Engineer: The target is a Stage 0 sporulation protein A homolog from Lachnospiraceae, and the binder is a 70-residue minibinder.

Target sequence: MRAAICDDQPQALEELKKMLLRIPAVKKVHTYSDMNNFWATLKDGAYYDVVFMDIDWKQDETGIDFAGRLQEACPYTKIIYVTAYTLDYVEDVFLNHANLSGLLKKPVNQEQLERNLEKILREQSEAEGKLLIYYQGSHIAIPLQDILFLESRLHKSCIVLKKQEYLCNEKLETLKGQLDGRFLNCHKSYMVNMSYIREFRGREILLEENHVIPVSKARAKEAKERFFEYMSARM

Starting binder: SDEEERRRLLRRIRELDAVLRDLARRFEQAFRRGGPGAVAEMNRLFNAMLEIIKKIVKTHRRLRAVRARM

Backbone model:
Amino acid sequence: MRAAICDDQPQALEELKKMLLRIPAVKKVHTYSDMNNFWATLKDGAYYDVVFMDIDWKQDETGIDFAGRLQEACPYTKIIYVTAYTLDYVEDVFLNHANLSGLLKKPVNQEQLERNLEKILREQSEAEGKLLIYYQGSHIAIPLQDILFLESRLHKSCIVLKKQEYLCNEKLETLKGQLDGRFLNCHKSYMVNMSYIREFRGREILLEENHVIPVSKARAKEAKERFFEYMSARM
Amino acid sequence: SDEEERRRLLRRIRELDAVLRDLARRFEQAFRRGGPGAVAEMNRLFNAMLEIIKKIVKTHRRLRAVRARM
């Protein structure tokens, strides 16, 4: 993991850098006291898995404004905000919600830092997972994160993405072994990616792209518990 | 007066903090409740929280400037 720290206070940069370098998953830490230098480094091809962004700078723009620009340029870079202000009541909101920025209060606590990084590492691990299928004469590796759901169709399986689908000759049960914990077997004929659930309606699930998936009566209680556990771990 | 502005800015910070606390509570309620549109509501609340945090930071900057003049 490569990290950047953006803060106009030199002591804050050095303290957080020392803390980050104690964490085995963190391989490289760069510090920036001037956002122009940070932008220049990105233009030269540098990348970071995570950027720790101080919110309060000695200029009109805030770290939140800088983060907005960073997300447009580098949509896969994770952002953890750092603040001197007491915002304890929102830190868990930032930490526990999937695809949200993290938040750390100064002085940075080692335990809170590690919790924020664990969230990022878990999300990266899930993004690396792929489903390997044989389709139209070749092997195709489909990122698990791109799959909305899998559906059983007459001894075949349909793998449904946002803009396309693959109908392969493997049974759903065979493909199930390549899936991970983000997938919910809510019905004998369906495996649903829980990260795309818009609404759990008890006996049916509404996914993105207006897909409606049935939940079997026998599985409904466990499926609902699995969904809330999944959301809780990623909030 | 500078003292009146200081008091006004402190009151504004307390008001913004109350709004932020309410947004955070509503976010947690949407998460626990789930159901129709919970994810969309949570995203909307999160973006609103970021906007309030920006206002808190800018109000603190103004407060520091006032205190420096006093």

Where do they meet?

Analyst: The site runs from a largely hydrophobic helical patch, including target Tyr89, Val90, Val93, Phe94 and His97, to loops carrying target Asp56 and Tyr85. Two binder helices lie across it. All the structures and outcomes here are computational predictions about that interface, not measurements.

Engineer: Binder Met42, on the second helix, rests against target Met235. What's the likely effect of Met42→Glu?

Analyst: Likely no real change, so the starting design remains the incumbent, our best so far. The glutamate only grazes target His97, and binder Phe31 trades target Met235 for Asn96. The contacts with Met235 appear dispensable.

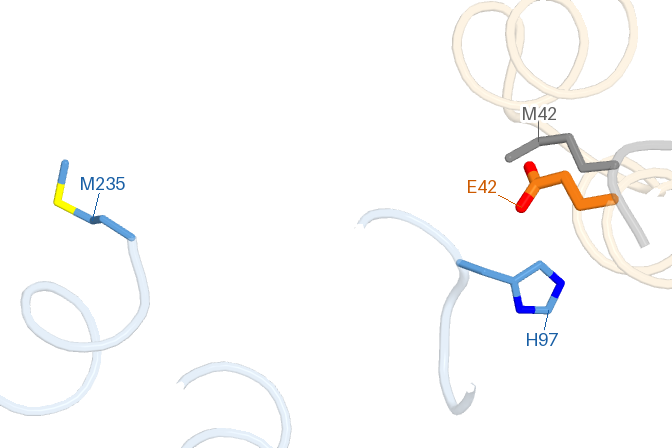
Binder Met42→Glu beside target His97 and Met235, with the old side chain gray, the new one orange and target residues blue. Each close-up shows one of several predicted models, with close polar atoms joined by dashes; the description keeps to bonds found in a majority of the models.

Engineer: Binder Arg33, on the first helix, has no lasting contact with the target. Say what Arg33→Leu does to the interaction.

Analyst: Nothing notable; the predicted interaction holds, and the incumbent stays. Leucine finds no partner either, which probably explains why losing the charge matters little.

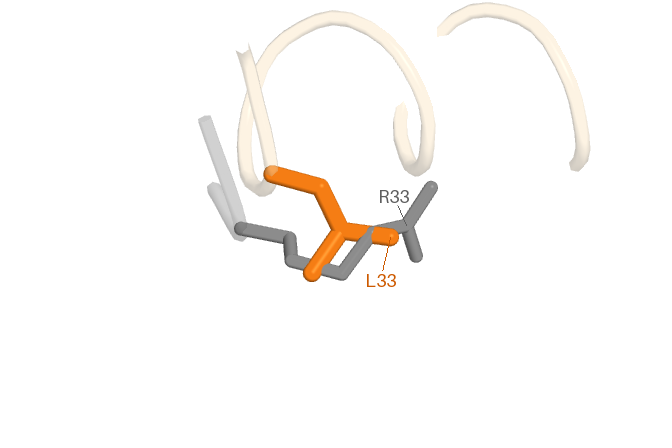
Binder Arg33→Leu, with no target residue near enough to draw.

Engineer: Next door, binder Arg32 just brushes target Phe228. Is Arg32→Lys a gain or a loss, in your view?

Analyst: Seemingly a wash in the predictions, so it isn't kept. Lysine retains the positive charge but has no stable target contact, while binder Lys58 picks up target Thr62.

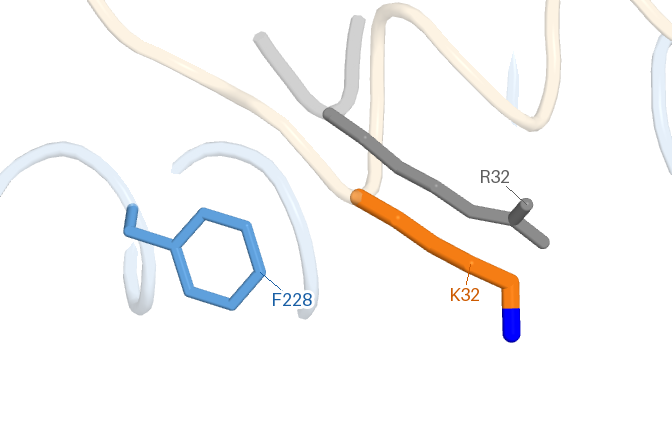
Binder Arg32→Lys, shown with target Phe228.

Engineer: Binder Asp17, on the first helix, lies against target Tyr89 and hydrogen-bonds to it. Would Asp17→Trp be a gain or a loss for binding?

Analyst: A predicted loss, so Asp17 stays. Tryptophan settles on target Thr86 and Leu87 instead, without the hydrogen bond. Binder Leu20 also loses target Tyr89, and binder Ile53 loses target Leu87. The bulky ring may disturb more packing than it supplies.

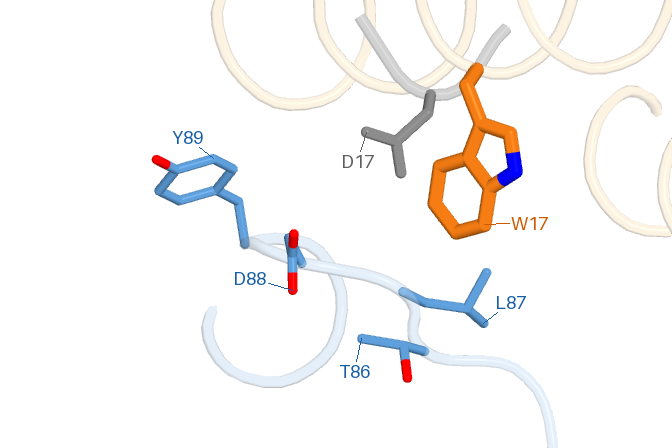
Binder Asp17→Trp among target Thr86, Leu87, Asp88 and Tyr89.

Engineer: Binder Met49, on the second helix, sits against target Val90 and Val93. How does Met49→Phe affect recognition of the target?

Analyst: Recognition is predicted to suffer, and the incumbent stands. Phenylalanine reaches target Phe94 and Leu103 instead. Binder Phe27 gains target Phe94, but binder Leu50 loses it, and binder Phe31 and Ile53 lose target Met235 and Leu87, respectively. A rigid ring probably fits this space less well than flexible methionine.

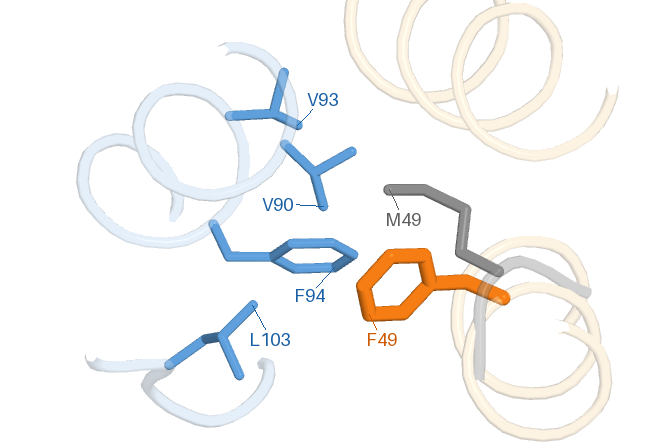
Binder Met49→Phe with target Val90, Val93, Phe94 and Leu103.

Engineer: Binder Phe27, on the first helix, contacts target Val93, His97 and Leu100. What's the likely effect of Phe27→Ser?

Analyst: Likely no real change, and the incumbent keeps its place. Serine manages only a faint touch on target Val93, which suggests that the ring contributes little overall despite its contacts.

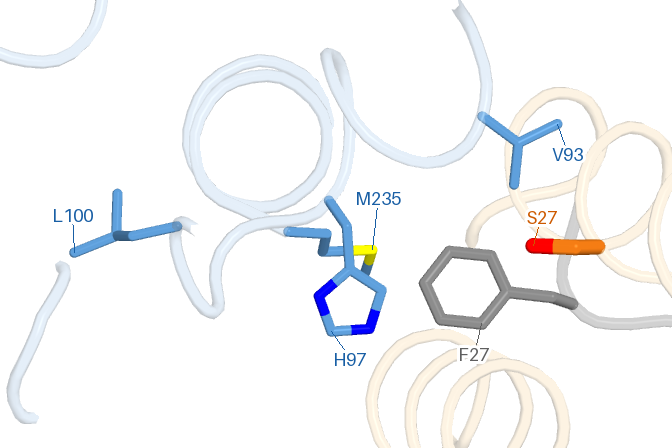
Binder Phe27→Ser with target Val93, His97, Leu100 and Met235.

Engineer: Binder Val57, on the second helix, nestles against target Ile55, Asp56 and Tyr85. Say what Val57→Leu does to the interaction.

Analyst: It loosens the modelled interaction, so valine stays. Leucine keeps target Ile55 and Asp56 but exchanges Tyr85 for Thr62, and binder Phe46 loses target Leu100. The space between these loops seems to suit the shorter side chain.

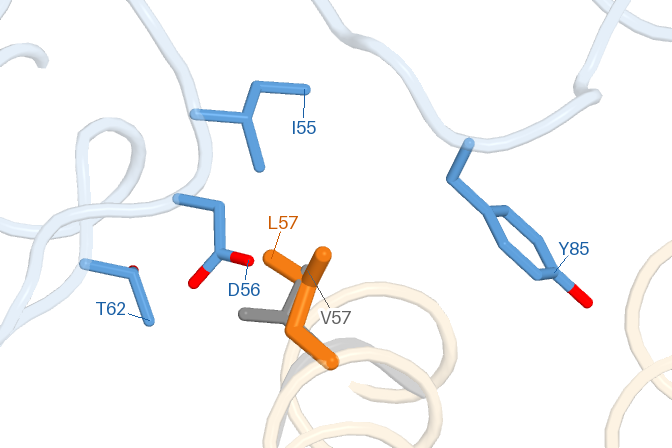
Binder Val57→Leu among target Ile55, Asp56, Thr62 and Tyr85.

Engineer: Binder Phe46, also on the second helix, leans on target Phe94 and Leu100. Do you see Phe46→Leu as a gain or a loss?

Analyst: Seemingly neither, as computed, so the incumbent is unchanged. Leucine keeps both partners and adds target Val93 and His97. Elsewhere, binder Val57 gains target Thr62, while binder Asp17 and Ile53 lose packing against target Tyr89 and Phe94, respectively. A nonaromatic hydrophobic residue apparently serves here too.

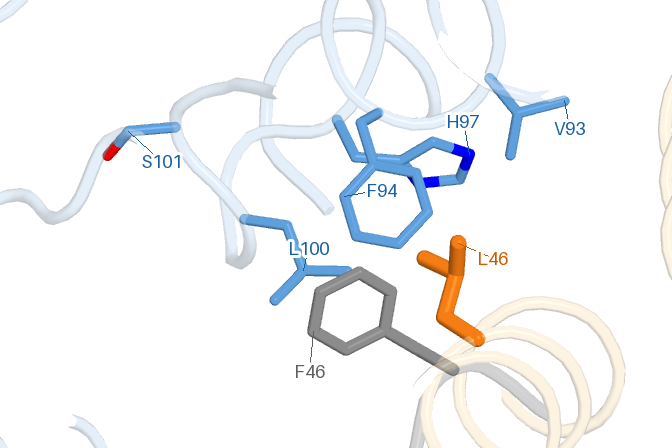
Binder Phe46→Leu with target Val93, Phe94, His97, Leu100 and Ser101.

Engineer: Late in that helix, binder Arg64 forms a salt bridge with target Asp56 and a hydrogen bond to target Tyr85. Would Arg64→Glu be a gain or a loss?

Analyst: Neither one, by prediction, and it isn't carried forward. Glutamate gives up both interactions, and binder Phe46 loses target Leu100. The contacts don't explain this tolerance, though binder Arg61 also pairs with target Asp56 and may suffice.

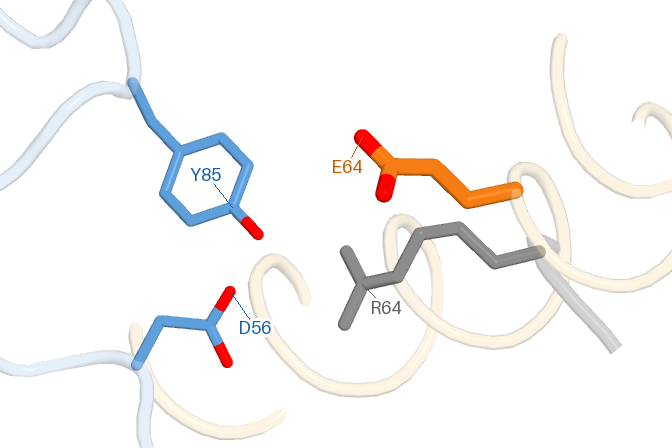
Binder Arg64→Glu beside target Asp56 and Tyr85.

Engineer: Return to binder Phe27, against target Val93, His97 and Leu100. How does Phe27→Tyr affect recognition?

Analyst: Predicted recognition looks essentially the same, so the incumbent remains. Tyrosine keeps target Val93 and His97 and hydrogen-bonds to the histidine, but neither it nor binder Phe46 retains target Leu100. The new bond may simply offset the lost packing.

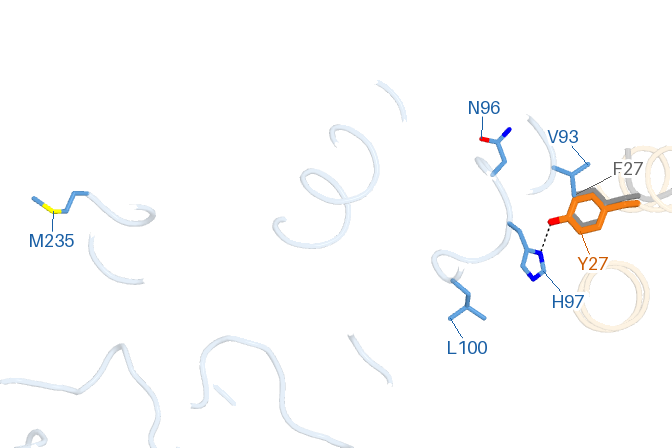
Binder Phe27→Tyr with target Val93, Asn96, His97, Leu100 and Met235.

Engineer: Starting from that same phenylalanine and its contacts, what's the likely effect of Phe27→Ile?

Analyst: Likely a gain in binding, and this becomes the incumbent. Isoleucine itself rests only on target His97. Along the helix, binder Ala24 now meets target Tyr89, and binder Arg21 gains a backbone hydrogen bond with it. Binder Asp17, Met49 and Ile53 lose packing against target Tyr89, Val90 and Leu87, respectively. Since serine and tyrosine both make little difference, a compact hydrophobic side chain may help the helix settle in a way that neither allows.

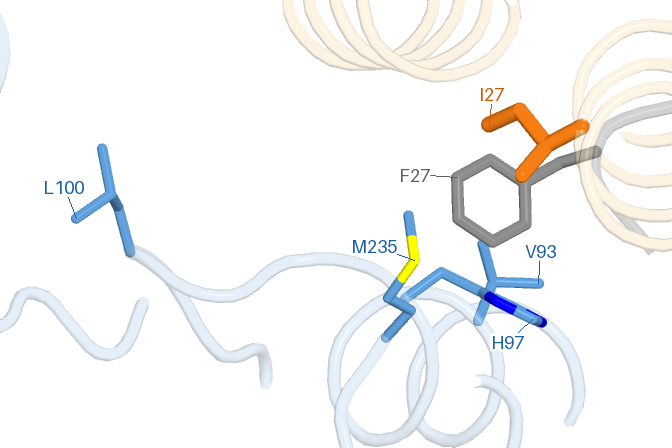
Binder Phe27→Ile with target Val93, His97, Leu100 and Met235.

Engineer: In this incumbent, binder Arg21 lies against target Tyr89 as well as making that backbone bond. Say what Arg21→Ser does to the interaction.

Analyst: It is expected to loosen it, so arginine stays. Serine hardly reaches target Tyr89, which also loses its hydrogen bond with binder Asp17 and its contact with binder Ala24. Binder Met49 moves from target Val93 to Val90, and binder Leu20 and Ile53 gain packing, apparently too little to compensate. Arginine's long side chain probably helps hold the tyrosine against the helix.

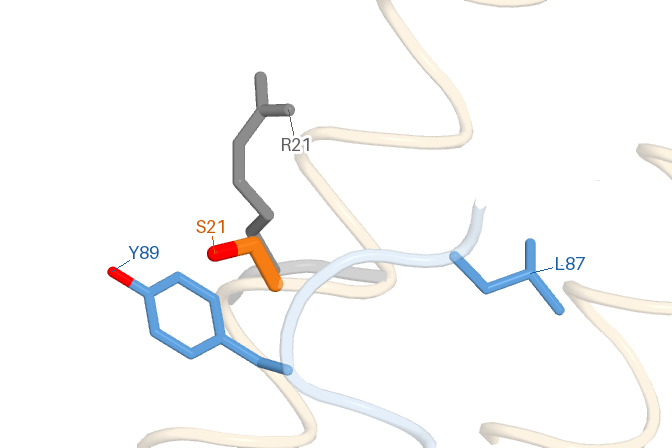
Binder Arg21→Ser near target Leu87 and Tyr89.

Engineer: Binder Arg32 has no persistent target contact in the incumbent. Is Arg32→Asn a gain or a loss, in your view?

Analyst: Seemingly a gain in predicted binding, so the incumbent now carries both Ile27 and Asn32. Asparagine has no regular partner either. Binder Met49 regains target Val90, while binder Ile53 loses target Phe94. The contacts offer no clear explanation for this step.

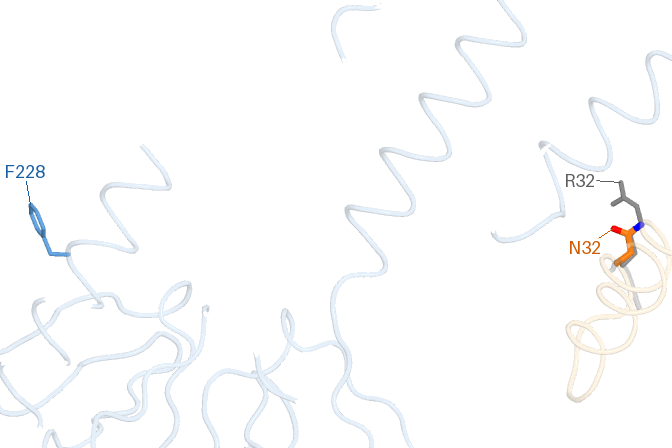
Binder Arg32→Asn, shown with target Phe228.

Engineer: Binder Phe31, on the first helix, presses against target His97. Would Phe31→Leu be a gain or a loss?

Analyst: A large predicted loss, and the incumbent stands. Leucine touches target His97 and Met235, but the binder shifts position. Binder Glu28 loses its hydrogen bond and packing with target His97, and binder Ala24 loses target Tyr89. Binder Asp17 and Leu20 do gain packing on that tyrosine, as does binder Phe46 on target Leu100. The aromatic ring may steady the arrangement around the histidine.

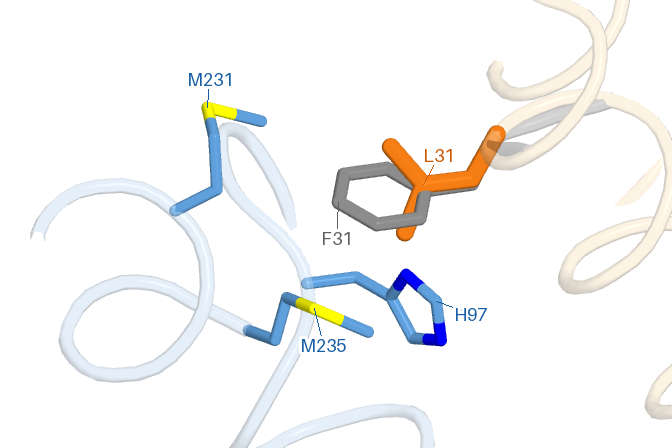
Binder Phe31→Leu with target His97, Met231 and Met235, the old binder laid onto the new pose.

Engineer: Binder Met49 currently rests on target Val90. How does Met49→Gly affect recognition?

Analyst: Predicted recognition suffers greatly, so methionine stays. Glycine only skims target Phe94, and the binder sits differently. Binder Ala24 moves from target Tyr89 to Val90 and Val93, and binder Ile27 gains target Phe94, while binder Glu28 and Phe46 lose packing on target His97 and Val93, respectively. Glycine probably leaves a cavity and may weaken the helix. With phenylalanine also unfavorable, the position seems to need both bulk and an adaptable shape.

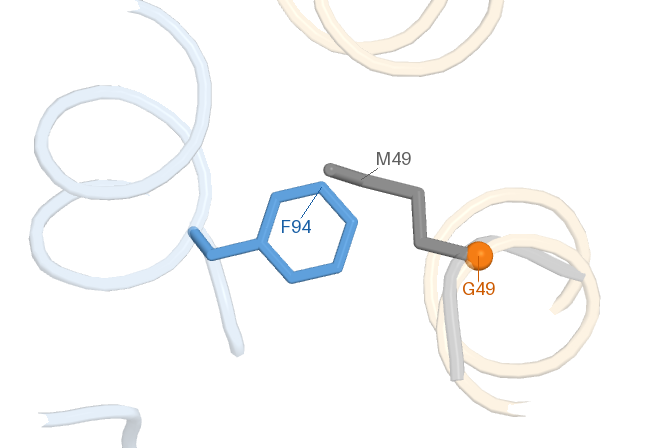
Binder Met49→Gly with target Phe94, the old binder laid onto the new pose.

Engineer: Which design comes out best overall?

Analyst: The one with the replacements Phe27→Ile and Arg32→Asn. It is predicted to bind better than the start, and its interface is modelled with confidence.

Final binder: SDEEERRRLLRRIRELDAVLRDLARRIEQAFNRGGPGAVAEMNRLFNAMLEIIKKIVKTHRRLRAVRARM

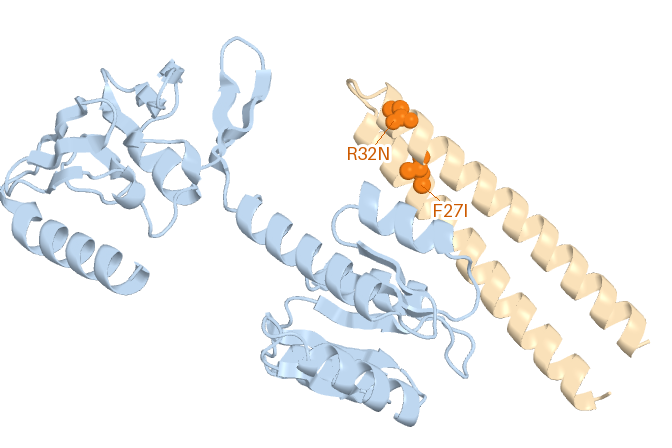
The whole final complex, with the target pale blue, the binder pale orange and the changed side chains, Ile27 and Asn32, as orange spheres.

Engineer: What does this target want from a binder?

Analyst: The predictions favor a closely fitted hydrophobic face on the second helix: flexible Met49 against target Val90, phenylalanine or leucine at binder position 46 against target Phe94, and compact Val57 by target Tyr85. Binder Leu50 and Ile53 cover target Ile64, while binder Lys54 and Arg61 pair with target Asp65 and Asp56, though no step tests those binder positions.

On the first helix, they favor Asp17 and long Arg21 near target Tyr89, and branched Ile27 and aromatic Phe31 at target His97. Asparagine is preferred at binder position 32 for unclear reasons, and positions 33, 42 and 64 tolerate the replacements tried. They argue against more bulk at binder positions 17 and 57, shorter side chains at 21 and especially 31, and a rigid ring or, above all, glycine at 49.